Side-chain replacements in a nanobody against a molybdate-binding protein

The target was the molybdate transport system substrate-binding protein from Burkholderiales.

Target sequence: MLQHILVRRSAPLLAGFMLLAAGAAHAADIRVVSSGGFAQAYKNLAPAYERASGDHLVSEWGPSMGTTKNAIPARLARGEPIDVVIMVGDALDKLMQEGRLVPGSKVVLANSPIACAVRRGAAKPDISTTEGLRSAFLKADKVAYSDSASGVYIETQLMNKLQISEQMQGKAAKIPATPVGEIIAHGQADFGCQQRSELLPVDGIDIVGLLPPEVQKMTQFSAALVPGGKEPEAGRALLRFLAAPANAGAIEATGLEPAAAPAPTPAMH

Starting nanobody, numbered sequentially along the chain: QVQLVESGGGLVQAGGSLRLSCAASGFTVSKHFMYWYRQAPGKEREWVAAIYPKKDLTEYADSVKGRFTISRDNAKNTVYLQMNSLKPEDTAVYYCYVHLLSDYWGQGTQVTVSA

In silico complex, binder last:
């Protein structure tokens, strides 16, 4: 007697697959590549976005510029499947001008100021003026700064603007891998400057102020959509979430200045 | 004139050890942040180790922590990298580096670790 293939539970399997496939609104997998300057703010906000939206964030990291394998321009040039980039605004603008990003999709997320620090308990120079900042550099025995964008600005532009480039010979310390604040906390430099967001989490230092406005270099962090991304609508929803005033406090907590004003604190206090 | 001259590279079996030297001239190594970098074929140059001017504090990349030791001999104006428990992925040209408002690199010394 032949076994009938129709009775062999094909209906339960088909019904199960049909219901799961038909009823599964696939949560969007939004592919994000972020540069390091916004990474802490993004990591703070990403779980909240996933909970609120039901989407999944597939996150990768890479610098805003340069030719390394993981750099955002290199990823785009080889056609990696990416929905959203988060990067330094000037580099984003260049990619936009080159037709590599969706026109009009740029959202400014935050601005990042450069601040300076001394070891906890050390005398705090007044750097609120250009003259005070210049004096702080000149009086230091060792001055630390990074090999990243803030350190490039400090060495190639700020020192010239302060007219101290020659005096920094022998005491300028470009720090290639360690947070500048750690160098200061361990007593290897008397004074140092980096993005405020990079100094803020370091224990053992006192942040003495921002660079004065006339010599400050604000780094903008922005996001945009990539053409041909699989999730353009979900990607746009992510951009609105990251830029929303309700989320500005989470950005500010990392030492960045959010582009949107923070939501007002309830008056209960 | 600032110069950095590396030596001590060579071919070694996995699990073996090498000690690299960086003889410096034109400045005093004990007064400055001194670094070792390496560059594997087809890769970017990467930081490996640092020795700081005060109290000989040291730091290491995660990939070498516990296996490599940076040190200096102030009388010889020389920085060392002791490399233990070598792995094939440690194969690279190793560079001594100092920043004195300009970047100064040694010529590099080849380290090859066979499986």
């Amino acid at each position: 007697m032949l076994q009938h293939i129709l009775v062999r539970r094909s209906a339960p399997l088909l019904a199960g697959f049909m219901l799961l496939a038909a009823g599964a609104a696939h949560a969007a997998d939004i592919r994000v590549v972020s540069s390091g300057g916004f990474a802490q703010a993004y990591k703070n906000l990403a779980p909240a976005y996933e909970r609120a939206s039901g989407d999944h964030l597939v996150s990768e990291w890479g610098p805003s510029m340069g030719t390394t394998k993981n750099a955002i321009p290199a990823r785009l040039a080889r056609g990696e499947p990416i929905d959203v980039v988060i990067m330094v605004g000037d580099a984003l603008d260049k990619l936009m001008q080159e037709g590599r990003l969706v026109p009009g999709s740029k959202v400014v997320l935050a601005n990042s100021p450069i601040a300076c620090a001394v070891r906890r308990g050390a005398a705090k120079p007044d750097i609120s003026t250009t003259e005070g900042l210049r004096s702080a550099f000149l009086k230091a025995d060792k001055v630390a700064y990074s090999d990243s964008a803030s350190g490039v600005y400090i060495e190639t532009q700020l020192m010239n603007k302060l007219q101290i480039s020659e005096q920094m010979q022998g005491k300028a310390a470009k720090i290639p891998a360690t947070p500048v604040g750690e160098i200061i906390a361990h007593g290897q430099a008397d004074f140092g400057c980096q993005q405020r967001s990079e100094l803020l989490p370091v224990d053992g230092i006192d942040i003495v102020g921002l660079l004065p406005p006339e010599v400050q270099k604000m780094t903008q962090f922005s996001a945009a959509l990539v053409p041909g991304g699989k999730e353009p609508e979900a990607g746009r929803a992510l951009l609105r979430f990251l830029a929303a005033p309700a989320n500005a406090g989470a950005i500010e907590a990392t030492g960045l200045e959010p582009a949107a004003a923070p939501a007002p604190t309830p008056a209960m206090h | 004139q600032v110069q950095l001259v590396e030596s001590g590279g060579g071919l070694v079996q996995a699990g073996g050890s090498l000690r690299l030297s960086c003889a410096a001239s034109g400045f005093t190594v004990s007064k400055h942040f001194m670094y070792w970098y390496r560059q594997a074929p087809g890769k970017e140059r990467e930081w490996v180790a640092a020795i700081y001017p005060k109290k000989d504090l040291t730091e290491y990349a995660d990939s070498v922590k516990g296996r490599f030791t940076i040190s200096r001999d102030n009388a010889k104006n020389t920085v060392y990298l002791q490399m233990n428990s070598l792995k094939p992925e440690d194969t690279a040209v190793y560079y001594c580096y100092v920043h004195l408002l300009s970047d100064y690199w040694g010529q590099g010394t080849q380290v090859t670790v066979s499986a």

Every structure and outcome here was computed, and none has been confirmed by experiment.

The first candidate was Y97->R, under which predicted binding was much worse. Binder Y97, in CDR3, had only grazed target K174, and the variant could not be placed reliably on the target. So slight a contact does not explain the loss, although arginine may have been repelled by the lysine.

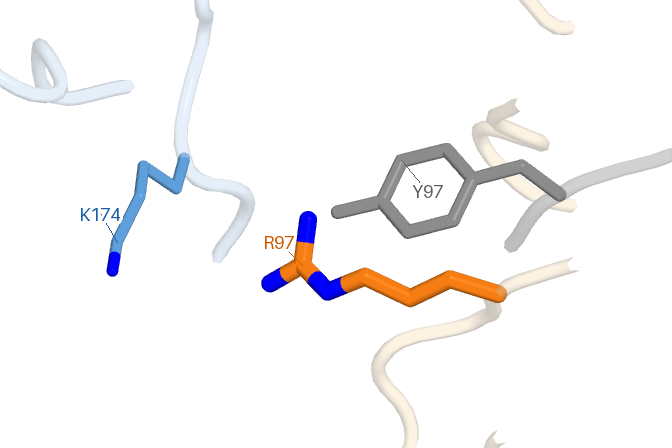
Y97->R beside target K174, with the old side chain in gray, the new one in orange and the target in blue. In every panel, a dashed line is a polar contact in that particular model; only those that persist from model to model count as bonds in the text.

Computed for P53->H + L101->A was far weaker binding. Binder P53, in CDR2, had hardly reached target Q188, whereas L101, in CDR3, had nestled against target M159, M168, Q169 and A172. No dependable pose emerged. Alanine probably left that largely nonpolar patch unfilled, but the two effects were not separated.

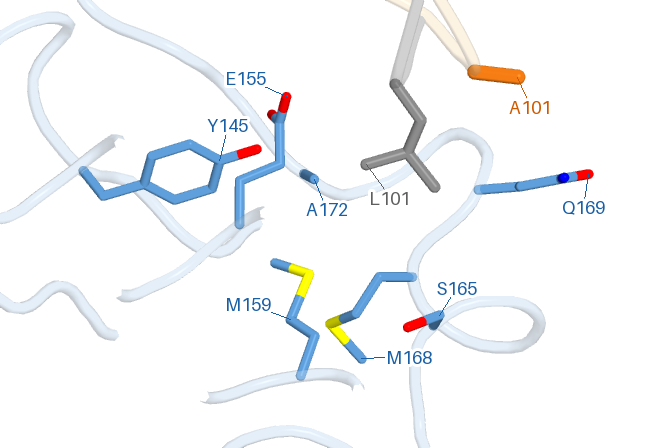
L101->A, laid onto the earlier pose, near target E155, M159, M168, Q169 and A172.

When P53->A + Y97->L was introduced into the running best, still the starting design, predicted binding was weakened. Both original residues had been marginal to the interface, so their contacts give little reason for the uncertain pose that followed. Either ring may have helped to shape its part of the binder.

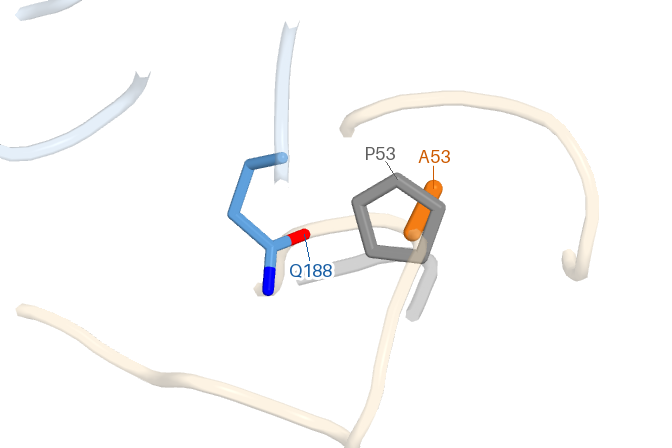
P53->A beside target Q188.

With Y35->L + E59->L in the binder, predicted affinity fell sharply. Binder Y35, in CDR1, had hydrogen-bonded to the backbone of target K174 and leaned on P176, while E59, in CDR2, had hydrogen-bonded to target T178. Leucine side chains can make neither bond, which may be why the model found no settled arrangement.

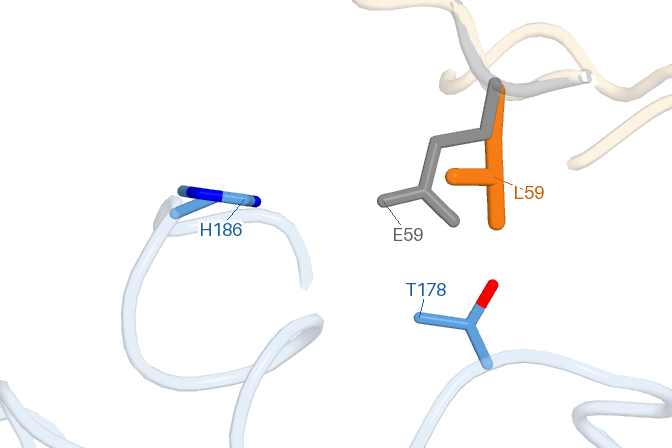
E59->L, laid onto the earlier pose, near target T178 and H186.

The Y35->L + D103->E variant, modelled with the target, seemed a much weaker binder. Besides removing the tyrosine again, it lengthened binder D103, the CDR3 residue that formed a salt bridge with target K174. Glutamate kept the charge, but with the pose unresolved and two residues changed, its suitability remained unknown.

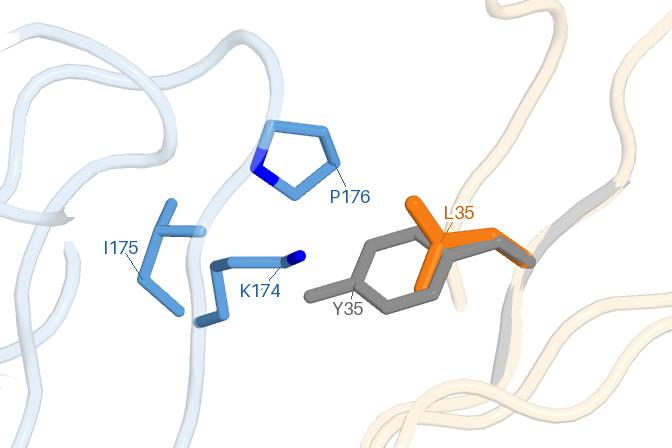
Y35->L, laid onto the earlier pose, near target K174, I175 and P176.

Under Y97->L + L101->M, predicted binding was far worse, and the binder's position became uncertain. Methionine is nonpolar but unbranched and more flexible, so it may have fitted the patch around target M159 and M168 less well than leucine. The loss of binder Y97 could equally have been responsible.

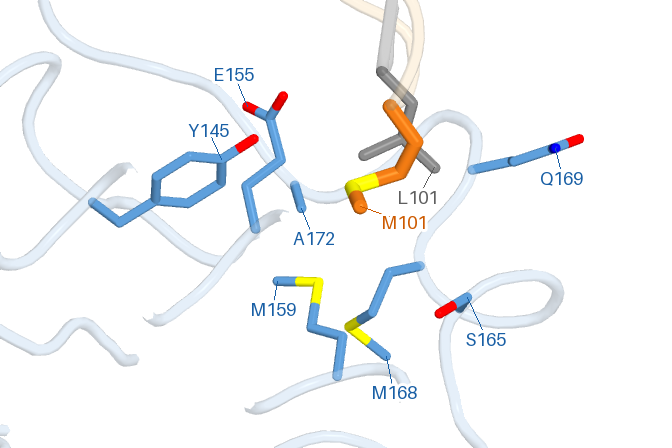
L101->M near target M159, M168, Q169 and A172.

Computed for Y35->P alone was much weaker binding, without a trustworthy pose. Proline has neither the hydroxyl to bond with the backbone of target K174 nor the reach to cover P176, and it can distort a strand. Together with the leucine variants, this suggested that binder position 35 needed tyrosine's length and polar tip.

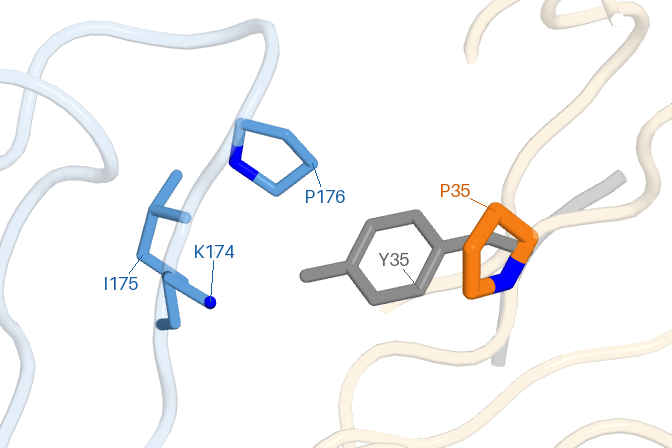
Y35->P near target K174, I175 and P176.

When E59->S + H99->Y was introduced, predicted binding was greatly weakened and no clear placement remained. Binder H99, in CDR3, had lain against target E155 and K174, hydrogen-bonding to the former. Tyrosine may have been too long for that spot, serine too short to reach target T178, or both.

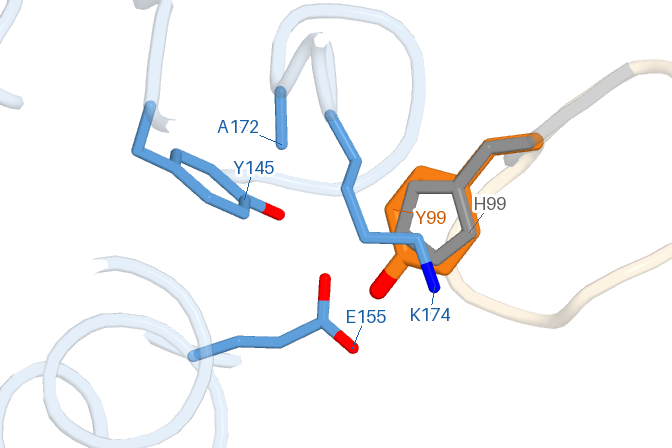
H99->Y, laid onto the earlier pose, near target Y145, E155, A172 and K174.

With L57->K in the binder, predicted affinity dropped steeply. Binder L57, in CDR2, had rested on target H186, and the lysine variant had no well-defined pose. A flexible, positively charged chain was presumably a poor substitute for a compact nonpolar surface against the histidine ring.

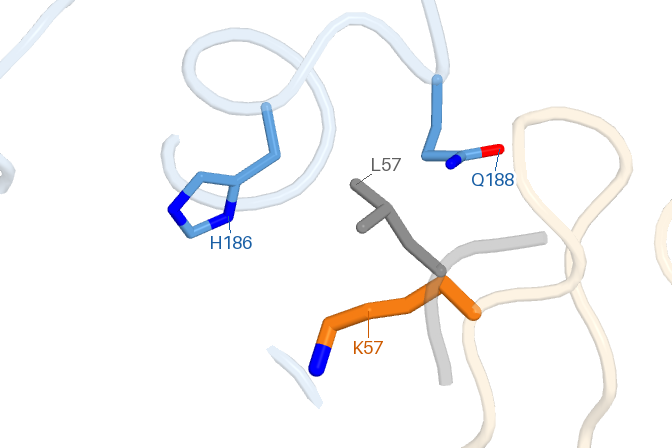
L57->K near target H186 and Q188.

The H32->Q + P53->H variant, modelled in the complex, seemed a stronger binder and became the running best. In CDR1, binder Q32 kept the hydrogen bond to target K142 and the contact with G170, and added a hydrogen bond to the G170 backbone, as suits an amide that both donates and accepts. Binder H53 pressed against target K142 and Q188. Elsewhere, binder F33 gained contact with target K142, L57 with Q188, and L101 with E155. Neither replacement can be credited alone, although the result suggested that L101->A had been the costly partner of P53->H earlier.

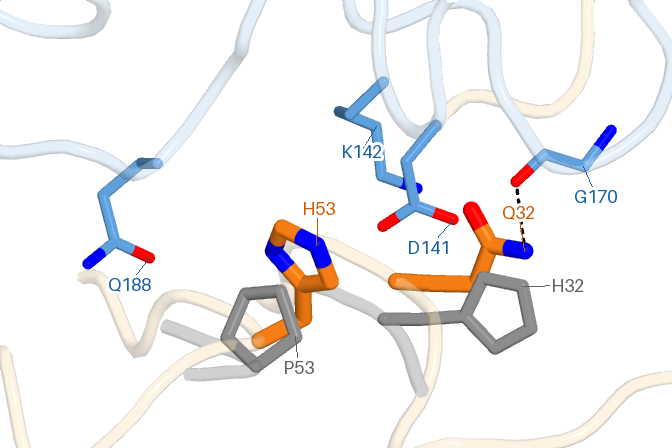
H32->Q + P53->H near target D141, K142, G170 and Q188.

Under Y52->K + Y97->F, predicted binding was much worse than that of the new running best. Binder Y52, in CDR2, had lain across target I183 and Q188, and the variant could not be positioned with confidence. Lysine gave up the ring and brought a charge toward isoleucine, a plausible penalty, though position 97 also lost its hydroxyl.

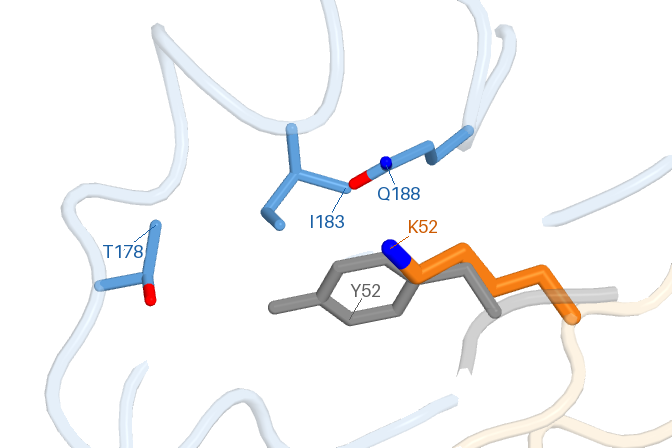
Y52->K near target T178, I183 and Q188.

Computed for Y52->F + L101->D was far weaker binding, again with an unreliable pose. Phenylalanine preserved the ring, but aspartate put a negative charge where leucine had touched target M159, M168 and the acidic E155. Burial of that charge and repulsion seem the likelier causes, though neither replacement was tested alone.

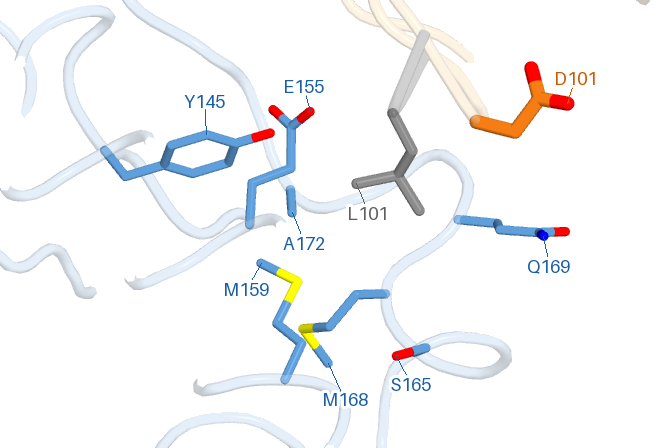
L101->D near target E155, M159, M168, Q169 and A172.

When L57->Y was introduced into the running best, predicted binding was improved, and the replacement was carried forward. Binder Y57 retained the contacts with target H186 and Q188 and added a hydrogen bond to H186. Compared with lysine at this position, a neutral ring with a polar tip apparently suited the histidine far better.

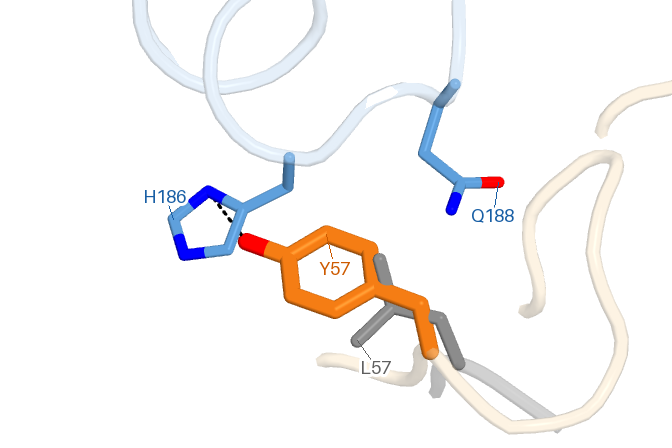
L57->Y near target H186 and Q188.

With H53->S + K55->D in the binder, predicted affinity rose, and both replacements were kept. By then, binder H53 touched target K142 and hydrogen-bonded to Q188 through both its own backbone and that of the target. S53 retained only the bond from its own backbone, and CDR2 position 55 made no lasting contact as either lysine or aspartate. The contacts therefore do not explain the gain, which might reflect loop shape or charge.

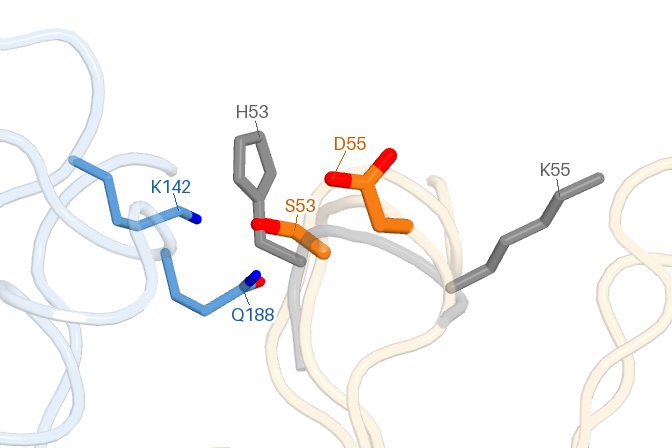
H53->S + K55->D, with target K142 and Q188.

That candidate was the best overall, differing from the start by H32->Q + P53->S + K55->D + L57->Y. Its predicted binding was far better than the starting design's, although the modelled interface was only moderately certain.

Final sequence: QVQLVESGGGLVQAGGSLRLSCAASGFTVSKQFMYWYRQAPGKEREWVAAIYSKDDYTEYADSVKGRFTISRDNAKNTVYLQMNSLKPEDTAVYYCYVHLLSDYWGQGTQVTVSA

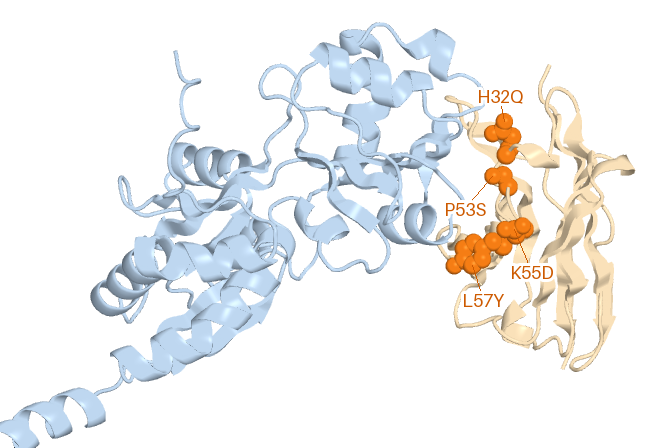
The final complex, with the target in pale blue, the binder in pale orange and the changed side chains as orange spheres.

The predictions favored an aromatic core on the binder, with F33 and Y52 over target I183 and Q188, Y35 reaching the K174 backbone, and Y57 against H186. They favored a nonpolar leucine at binder position 101 for the patch around target M168 and A172. Around these sat polar partners: binder Q32 for target K142 and G170, E59 for T178, H99 for E155, and D103 for K174. Binder S53 and D55 were favored as a pair, for unclear reasons.

The clearest binder replacements to avoid were proline at 35, lysine at 57 and arginine at 97, each predicted to be very costly alone. Shrinking or charging L101 was disfavored only in combinations. Every candidate lacking Y97 also fared worse, so a residue with little target contact was not necessarily free to change.